# Shaping a minibinder for an HK97 gp10 family phage protein

Our target is an HK97 gp10 family phage protein from Eubacteriales.

Target sequence: MAKMSVQGLDEYALRLSNLSKNTGQIVRQAVYEGAGVVADSIKSGLRQIPVDNGRGTEDRKLHGITNRQKADLIDAFGLAPIENRDDYIQTKAGFSGYGKTKSKKYPNGLPNALLMRSVESGTSFRQKTPVVRKAVNRSRKAAVQAMGDKIDELCKEDMK

Starting binder: MKEVDLDEPSKEGGVSFNFDVAIKADIEEVDDKIKITFKIKLKDYDSNGKVSEITTDIIVYIN

Modelled complex:
């Protein structure tokens, strides 16, 4: 087997391996960039949730959440670690853990994700405030643009 | 942005994600160039738990 032919195949295989590895790193950075844009929009929206420290009933629905609950949601919000799933590299935004306010029904505190769902969707005792949906809608184009710009930037640097 | 542990669900209500970002890259040779297709998915959940998904492609050619 000619030495030049063997080296050519090894160089081609190495190029494909490096290309795949570099593409994976580009995707990870782009995911963070796009998720960051949307997450910043959501966090800004959380600050705009109305404060209602009263009692909610079907006849007197709450228009928002308590000051403590709002602080708890803001503290709980963030991005999950990036993971690989079905050939996708992905992350999620969401609300971790429990709020600080305890009750008989929730002796460990109300789960922050459950509270946020009740704000977003509304309940029989809380008027809906679709903060996350509106924030995602407002930031969607900017997030896609940011991901595209990061991909283009890194492809110029890493894919020679 | 703050990294959080979303795998620690509440005993009473579970954990609900409101927004996901995912990217897949497909590499193929087209003519004498390498074509990389970055498929972007953005998912959000409406007030009823219904998933709304948007996909877009970004295509890059390299020599």
């Amino acid at each position: 087997m000619a030495k030049m032919s063997v080296q050519g195949l090894d160089e081609y295989a190495l190029r494909l391996s490096n290309l795949s590895k570099n593409t994976g790193q580009i995707v990870r950075q782009a995911v963070y960039e796009g998720a960051g844009v949307v997450a910043d929009s959501i966090k800004s929206g959380l600050r705009q949730i109305p404060v209602d420290n009263g009692r909610g009933t079907e006849d007197r629905k709450l228009h928002g959440i308590t000051n403590r609950q709002k602080a708890d949601l803001i503290d709980a919000f963030g991005l999950a670690p990036i993971e690989n799933r079905d050939d996708y590299i992905q992350t999620k935004a969401g609300f971790s853990g429990y709020g600080k306010t305890k009750s008989k029904k929730y002796p460990n505190g109300l789960p922050n994700a459950l509270l946020m769902r009740s704000v977003e969707s509304g309940t029989s005792f809380r008027q809906k405030t679709p903060v996350v949906r509106k924030a995602v809608n407002r930031s969607r184009k900017a997030a896609v643009q940011a991901m595209g710009d990061k991909i283009d930037e890194l492809c110029k640097e890493d894919m020679k | 942005m703050k990294e959080v542990d979303l795998d620690e669900p509440s005993k009473e209500g579970g954990v609900s994600f409101n927004f996901d970002v995912a990217i897949k890259a497909d590499i193929e040779e087209v003519d004498d160039k390498i074509k990389i297709t970055f498929k972007i998915k953005l998912k959000d959940y409406d007030s009823n738990g219904k998933v709304s998904e948007i996909t877009t492609d970004i295509i890059v050619y390299i020599n």

Nothing here is measured at the bench; every structure and every outcome is a computed prediction.

## The strands and the loop at position 47

We begin with E29W, in the binder's first strand, where Glu29 just grazes the target's Tyr12. This mutation is predicted to disfavor binding. Tryptophan also only grazes Tyr12, so its bulk may be a burden that buys no packing. The starting binder remains the running best.

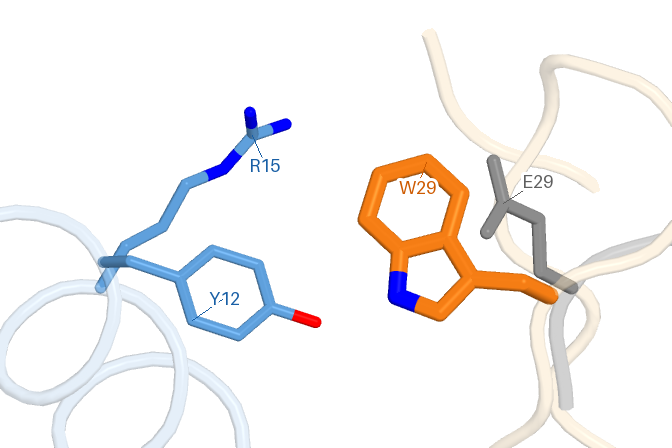
E29W beside target Tyr12 and Arg15, with the old side chain in gray, the new one in orange and target residues in blue. Each close-up shows one of several predicted models, with close polar atoms joined by dashes; the text goes by what most predictions agree on, which may be fewer bonds.

In the same strand, Ile23 rests against the target's Val27, Ala30, Val31 and Met147 and pairs backbones with its Ile89. I23Y is likely a wash. Tyrosine reaches target Thr23, Gly24, Val27 and Ile89, hydrogen bonding to the Gly24 backbone. Elsewhere, binder Val15 gains contacts while Phe19 loses some, perhaps an even trade. We keep isoleucine.

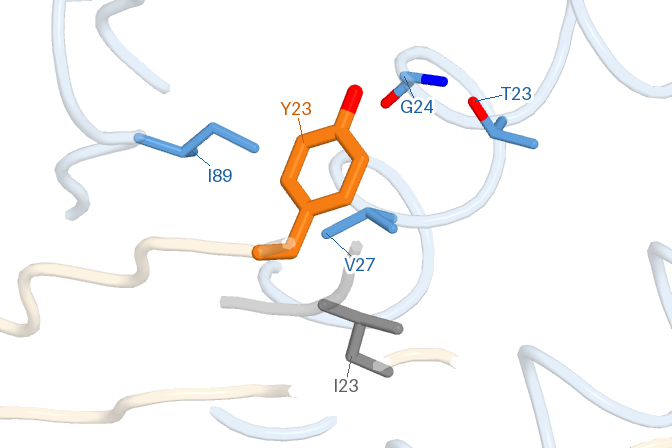
I23Y near target Thr23, Gly24, Val27 and Ile89, with the old binder laid onto the new pose.

Now take S47A, in a loop where Ser47 touches target Ser121 and hydrogen bonds to it through the backbone. Honestly, the modelled mutant looks like a wash. Alanine only brushes target Ser121 and Arg133, which suggests the lost bond matters little. Serine stays.

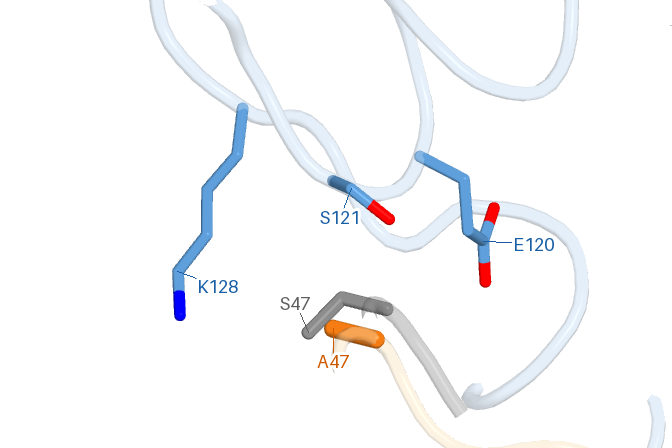
S47A beside target Glu120, Ser121 and Lys128.

In the second strand, Ile36 lightly touches target Leu19, Thr23 and Met159. If the binder takes on I36T, its engagement will likely be severely impaired. Threonine holds no steady contact, and binder Ile62 loses target Met159. A smaller, polar side chain may disturb the hydrophobic packing that supports this region, so we keep Ile36.

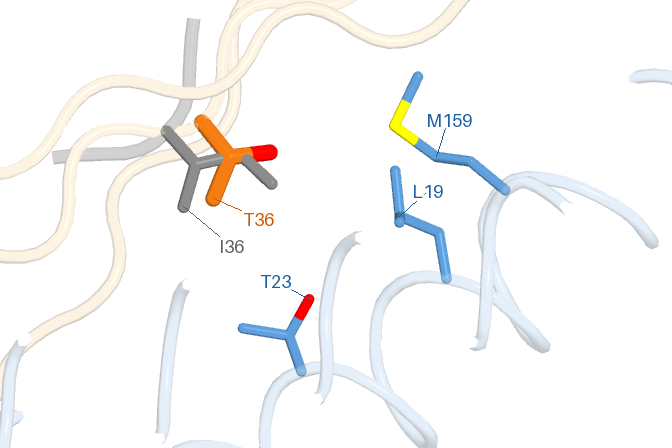
I36T with target Leu19, Thr23 and Met159.

## The amino terminus and the paired strand

The next design combines M1Q, F19V and I62V. Met1 lies against target Ala39, Asp40 and Phe77 through Leu79. First-strand Phe19 meets target Ala35, Val38, Ile42, Ala93 and Val136, and third-strand Ile62 meets target Met159. Basically, this combination pushes predicted binding upward, and it becomes the running best.

Gln1 hydrogen bonds to target Asp40 and Lys43, a sensible job for an amide that both donates and accepts. Val19 keeps target Val136 and the backbone bond to Ala93, while Val62 keeps Met159. The binder's Val15 and Phe17 also gain packing around target Phe95, Met116 and Arg117. Any of this could help, and we cannot credit one mutation.

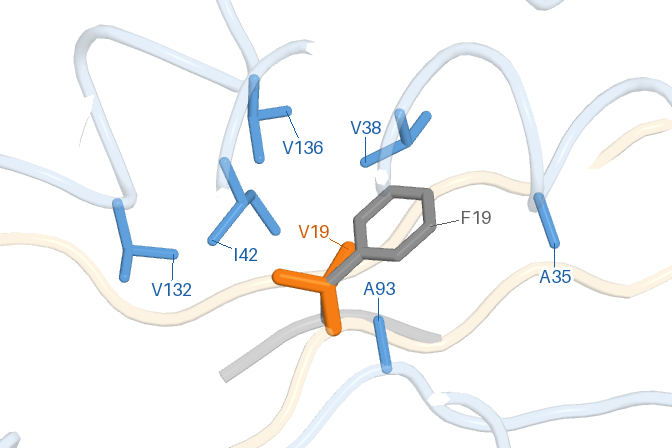
F19V among target Ala35, Val38, Ile42, Ala93, Val132 and Val136.

On that background comes N18T, where the loop's Asn18 leans on target Lys92. Its computed influence on binding is neutral. Threonine leans on the same lysine, so either small polar residue seems to serve, and Asn18 stays.

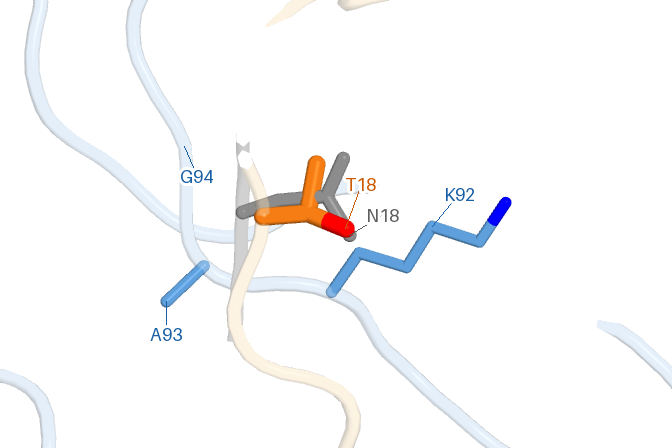
N18T beside target Lys92, Ala93 and Gly94.

Consider K2R, E3W and K50R together. Lys2 forms a salt bridge with target Asp75 and pairs backbones with Leu79, Glu3 touches target Pro81, and third-strand Lys50 grazes target Arg133. The trio is likely a wash, and we set it aside. Arg2 now bridges to target Asp40, Trp3 covers the surface around target Ala39 and Phe77, and Arg50 has no steady partner. Binder Gln1 loses its hydrogen bonds, so the terminus seems to swap one grip for another.

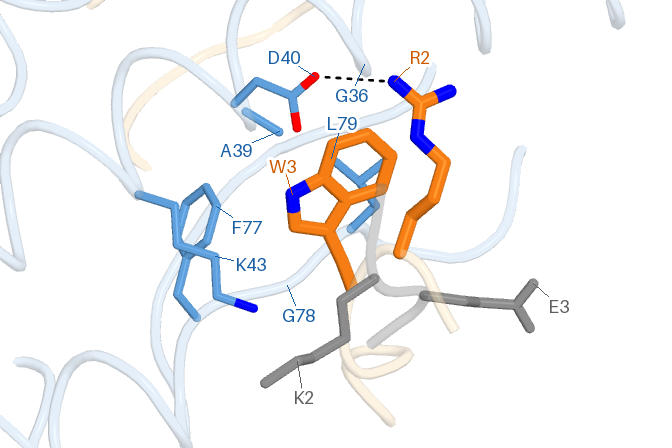
E3W and K2R near target Gly36, Ala39, Asp40, Phe77 and Leu79, with the old binder laid onto the new pose.

What about E8V, A22L and Y45W? The loop's Glu8 grazes target Tyr98, first-strand Ala22 meets target Tyr88 and Gln90, and second-strand Tyr45 grazes target Arg133. Honestly, the prediction looks unchanged, so none is kept. Val8 settles against Tyr98, Leu22 keeps the same partners, and the Trp45 backbone bonds to Arg133. Binder Val15 loses target Arg117, possibly offsetting those gains.

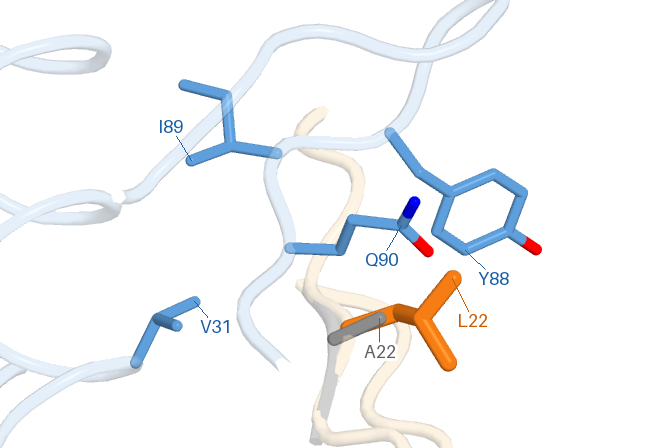
A22L with target Val31, Tyr88, Ile89 and Gln90.

First-strand Asp20 lies against target Lys92. If the binder takes on D20A, its engagement will likely be preserved. Alanine only skims target Gln90, Thr91 and Lys92, so the negative charge appears dispensable. With nothing gained, Asp20 stays.

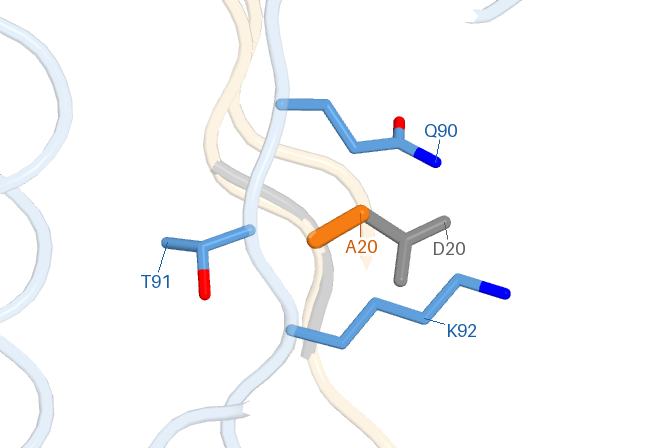
D20A opposite target Gln90, Thr91 and Lys92.

Next come L6Y, K24M and L42F. In the terminal loop, Leu6 nestles among target Ala80, Lys92 and Gly94 through Ser96. On the strands, Lys24 meets target Asp87 and Tyr88, and Leu42 meets target Arg140. Basically, these mutations push predicted binding sharply downward, and we drop them.

The pose shifts. Tyr6 retains only Ala80 and Lys92, Met24 exchanges Asp87 for target Gln90, and Phe42 moves to target Val136. Binder Val4 also loses packing. Perhaps the rings fit poorly where leucines sit, or the lysine's charge is missed; this design cannot separate those causes.

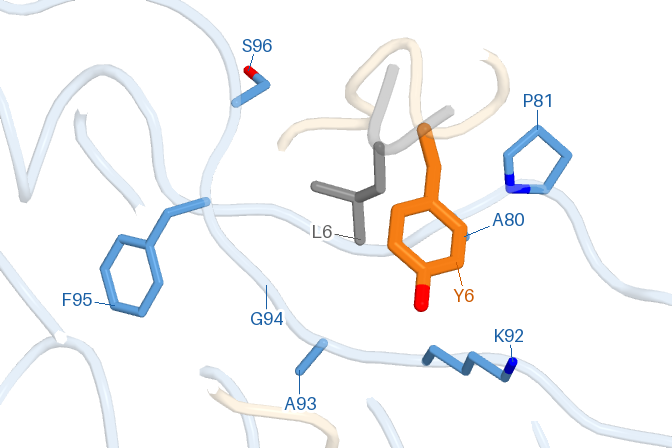
L6Y among target Ala80, Pro81 and Lys92 through Ser96.

We return to Glu29, which in the running best hydrogen bonds to target Tyr12. E29V has a neutral predicted influence on binding and is not kept. Valine makes no steady contact, so the earlier trouble with tryptophan probably reflects its bulk more than the loss of glutamate.

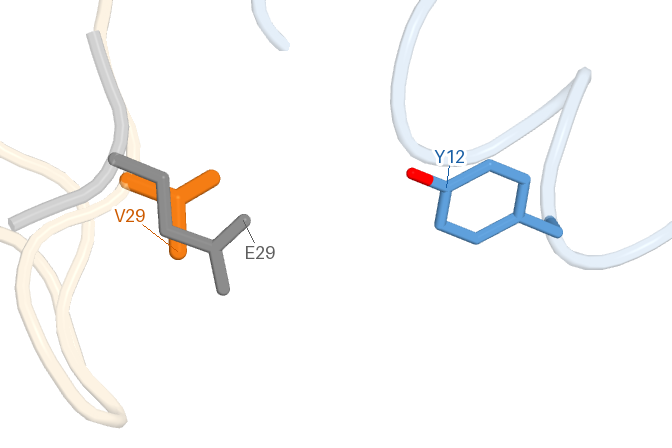
E29V beside target Tyr12.

Back at the terminus, Glu3 touches target Pro81. E3M is likely a wash. Methionine adds target Tyr32, Leu79 and Ala80, and the contacts don't explain why that earns nothing. Glu3 stays.

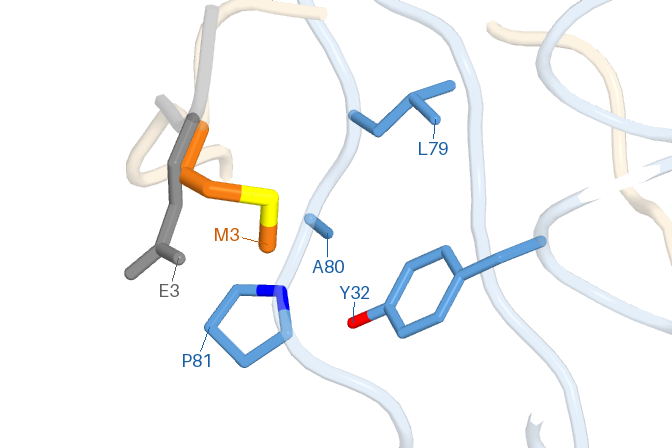
E3M with target Tyr32, Leu79, Ala80 and Pro81.

Now combine Q1K, E8I and A25L. Gln1 bonds to target Asp40 and Lys43, Glu8 grazes target Tyr98, and first-strand Ala25 skims target Thr23 and Val27. Honestly, the modelled mutant looks like a step backward, and we leave it. Lys1 lacks those hydrogen bonds, and Ile8 makes only glancing contact. Leu25 presses on Thr23 and Val27, but binder Ile27, Phe38 and Val60 each lose packing. Crowding or the lost bonds could be responsible.

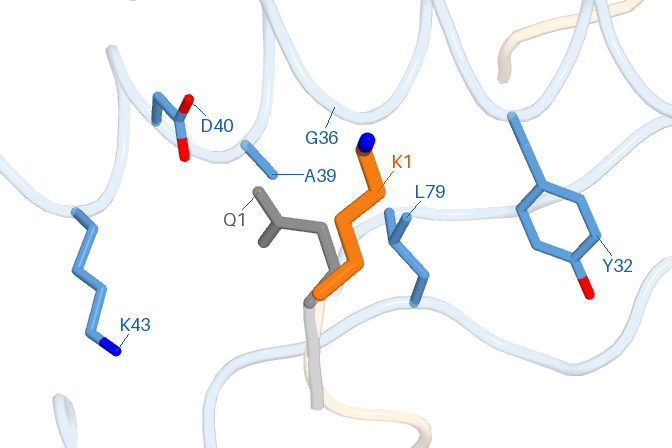
Q1K near target Tyr32, Gly36, Asp40, Lys43 and Leu79.

Q1V, E3I and I23P change that same glutamine, the glutamate beside target Pro81, and the isoleucine paired with target Ile89. If the binder takes on all three, its engagement will likely be greatly impaired, so none carries forward. Val1 and Ile3 pack around target Leu79, but the pose shifts and Pro23 touches only target Asp87. Proline has no backbone amide hydrogen for strand pairing, which makes it the main suspect, though it is not tested alone.

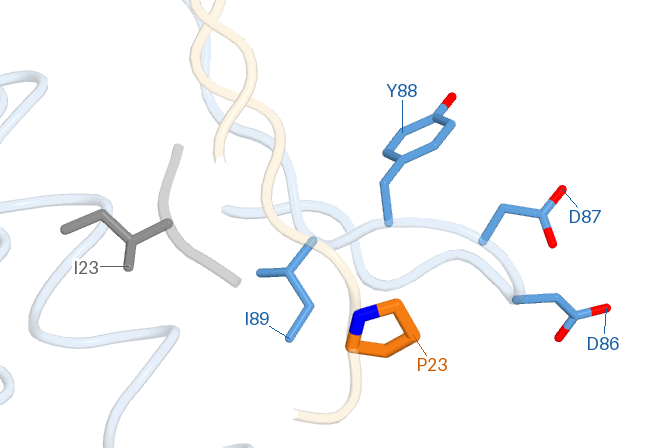
I23P near target Asp86 through Ile89, with the old binder laid onto the new pose.

## The sheet face and the loops

Here are P9F, F38L and G49S. The loop's Pro9 grazes target Tyr98, second-strand Phe38 spans target Thr23, Val27, Ile151 and Cys155, and third-strand Gly49 has no steady partner. Basically, the set pushes computed binding downward and is dropped. Phe9 gains packing around Tyr98 and Ser49 brushes target Arg133, but Leu38 keeps only Ile151. Plausibly leucine cannot bridge the two target helices, although the other mutations may contribute.

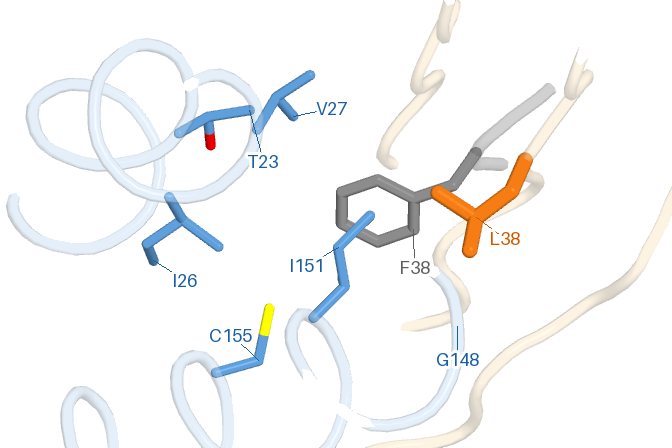
F38L among target Thr23, Ile26, Val27, Gly148, Ile151 and Cys155.

In the long terminal loop, Glu12 rests on target Tyr106. E12L is predicted to leave binding about where it is. Leucine finds no lasting contact, suggesting that this touch contributes little. Glu12 stays.

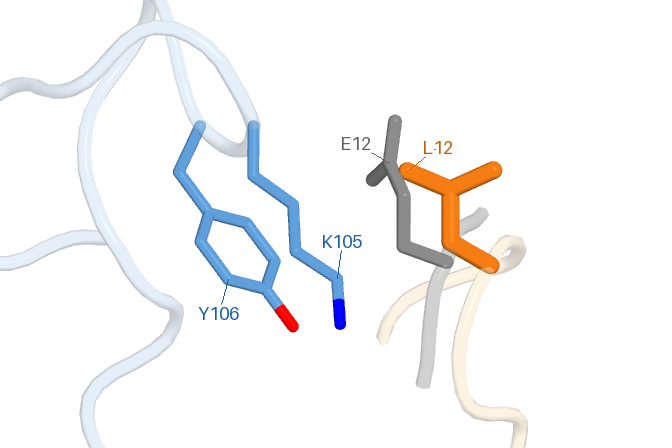
E12L beside target Lys105 and Tyr106.

Further along that loop, Phe17 sits among target Phe95, Met116, Arg117, Glu120 and Val132. F17I is likely an improvement, and it becomes the running best. Isoleucine keeps those partners and adds target Ala113, while the backbones of binder Ser16 and Asp46 gain hydrogen bonds to Arg117. The compact, branched side chain may let the loop seat more closely.

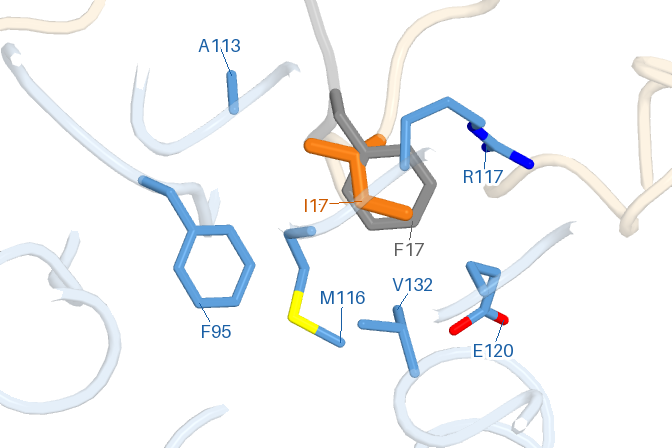
F17I among target Phe95, Ala113, Met116, Arg117, Glu120 and Val132.

We revisit S47A on this background, where Ser47 touches and hydrogen bonds to both target Ser121 and Lys128. Honestly, the modelled mutant again looks like a wash. Alanine only brushes target Arg117 and Ser121, while binder Asp44 regains packing against target Arg133. Those loop bonds seem to add little, and serine stays.

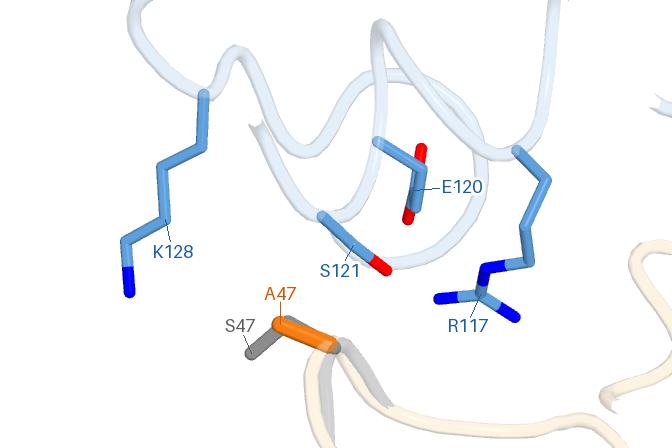
S47A with target Arg117, Glu120, Ser121 and Lys128.

## The whole interface

The best design overall carries M1Q, F17I, F19V and I62V. It is predicted to bind far better than the start, with a confidently modelled interface.

Final binder: QKEVDLDEPSKEGGVSINVDVAIKADIEEVDDKIKITFKIKLKDYDSNGKVSEITTDIIVYVN

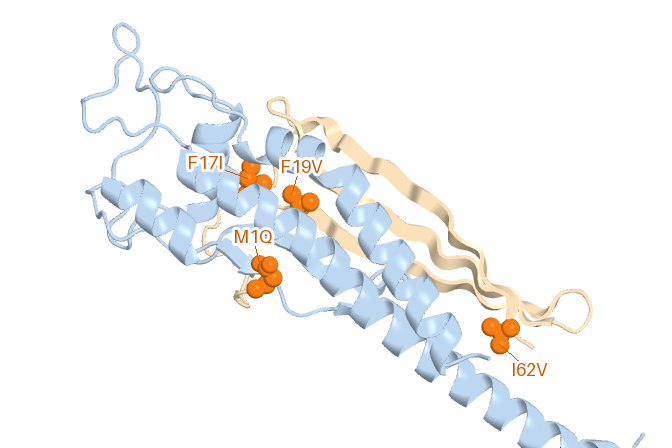
The final complex, with the target in pale blue, the binder in pale orange and side chains that differ from the start as orange spheres.

So what does this target want? The predictions favor backbone pairing, with binder positions 19, 21 and 23 running along target Ala93, Thr91 and Ile89, and positions 2 and 4 holding target Leu79. They favor a hydrophobic face against the target's helices, with isoleucine at 36, probably phenylalanine at 38, and isoleucine or tyrosine at 23. In the loop, they prefer isoleucine to phenylalanine at 17. Glutamine at 1 and valines at 19 and 62 are supported only as a group.

They argue against threonine at 36 and tryptophan at 29. From combined mutations, and so less certainly, they also warn against proline at 23, a smaller residue at 38, and rings in place of the leucines at 6 and 42. Binder positions 3, 12, 18, 20 and 47 tolerate the single mutations tried, but gain no predicted binding from them.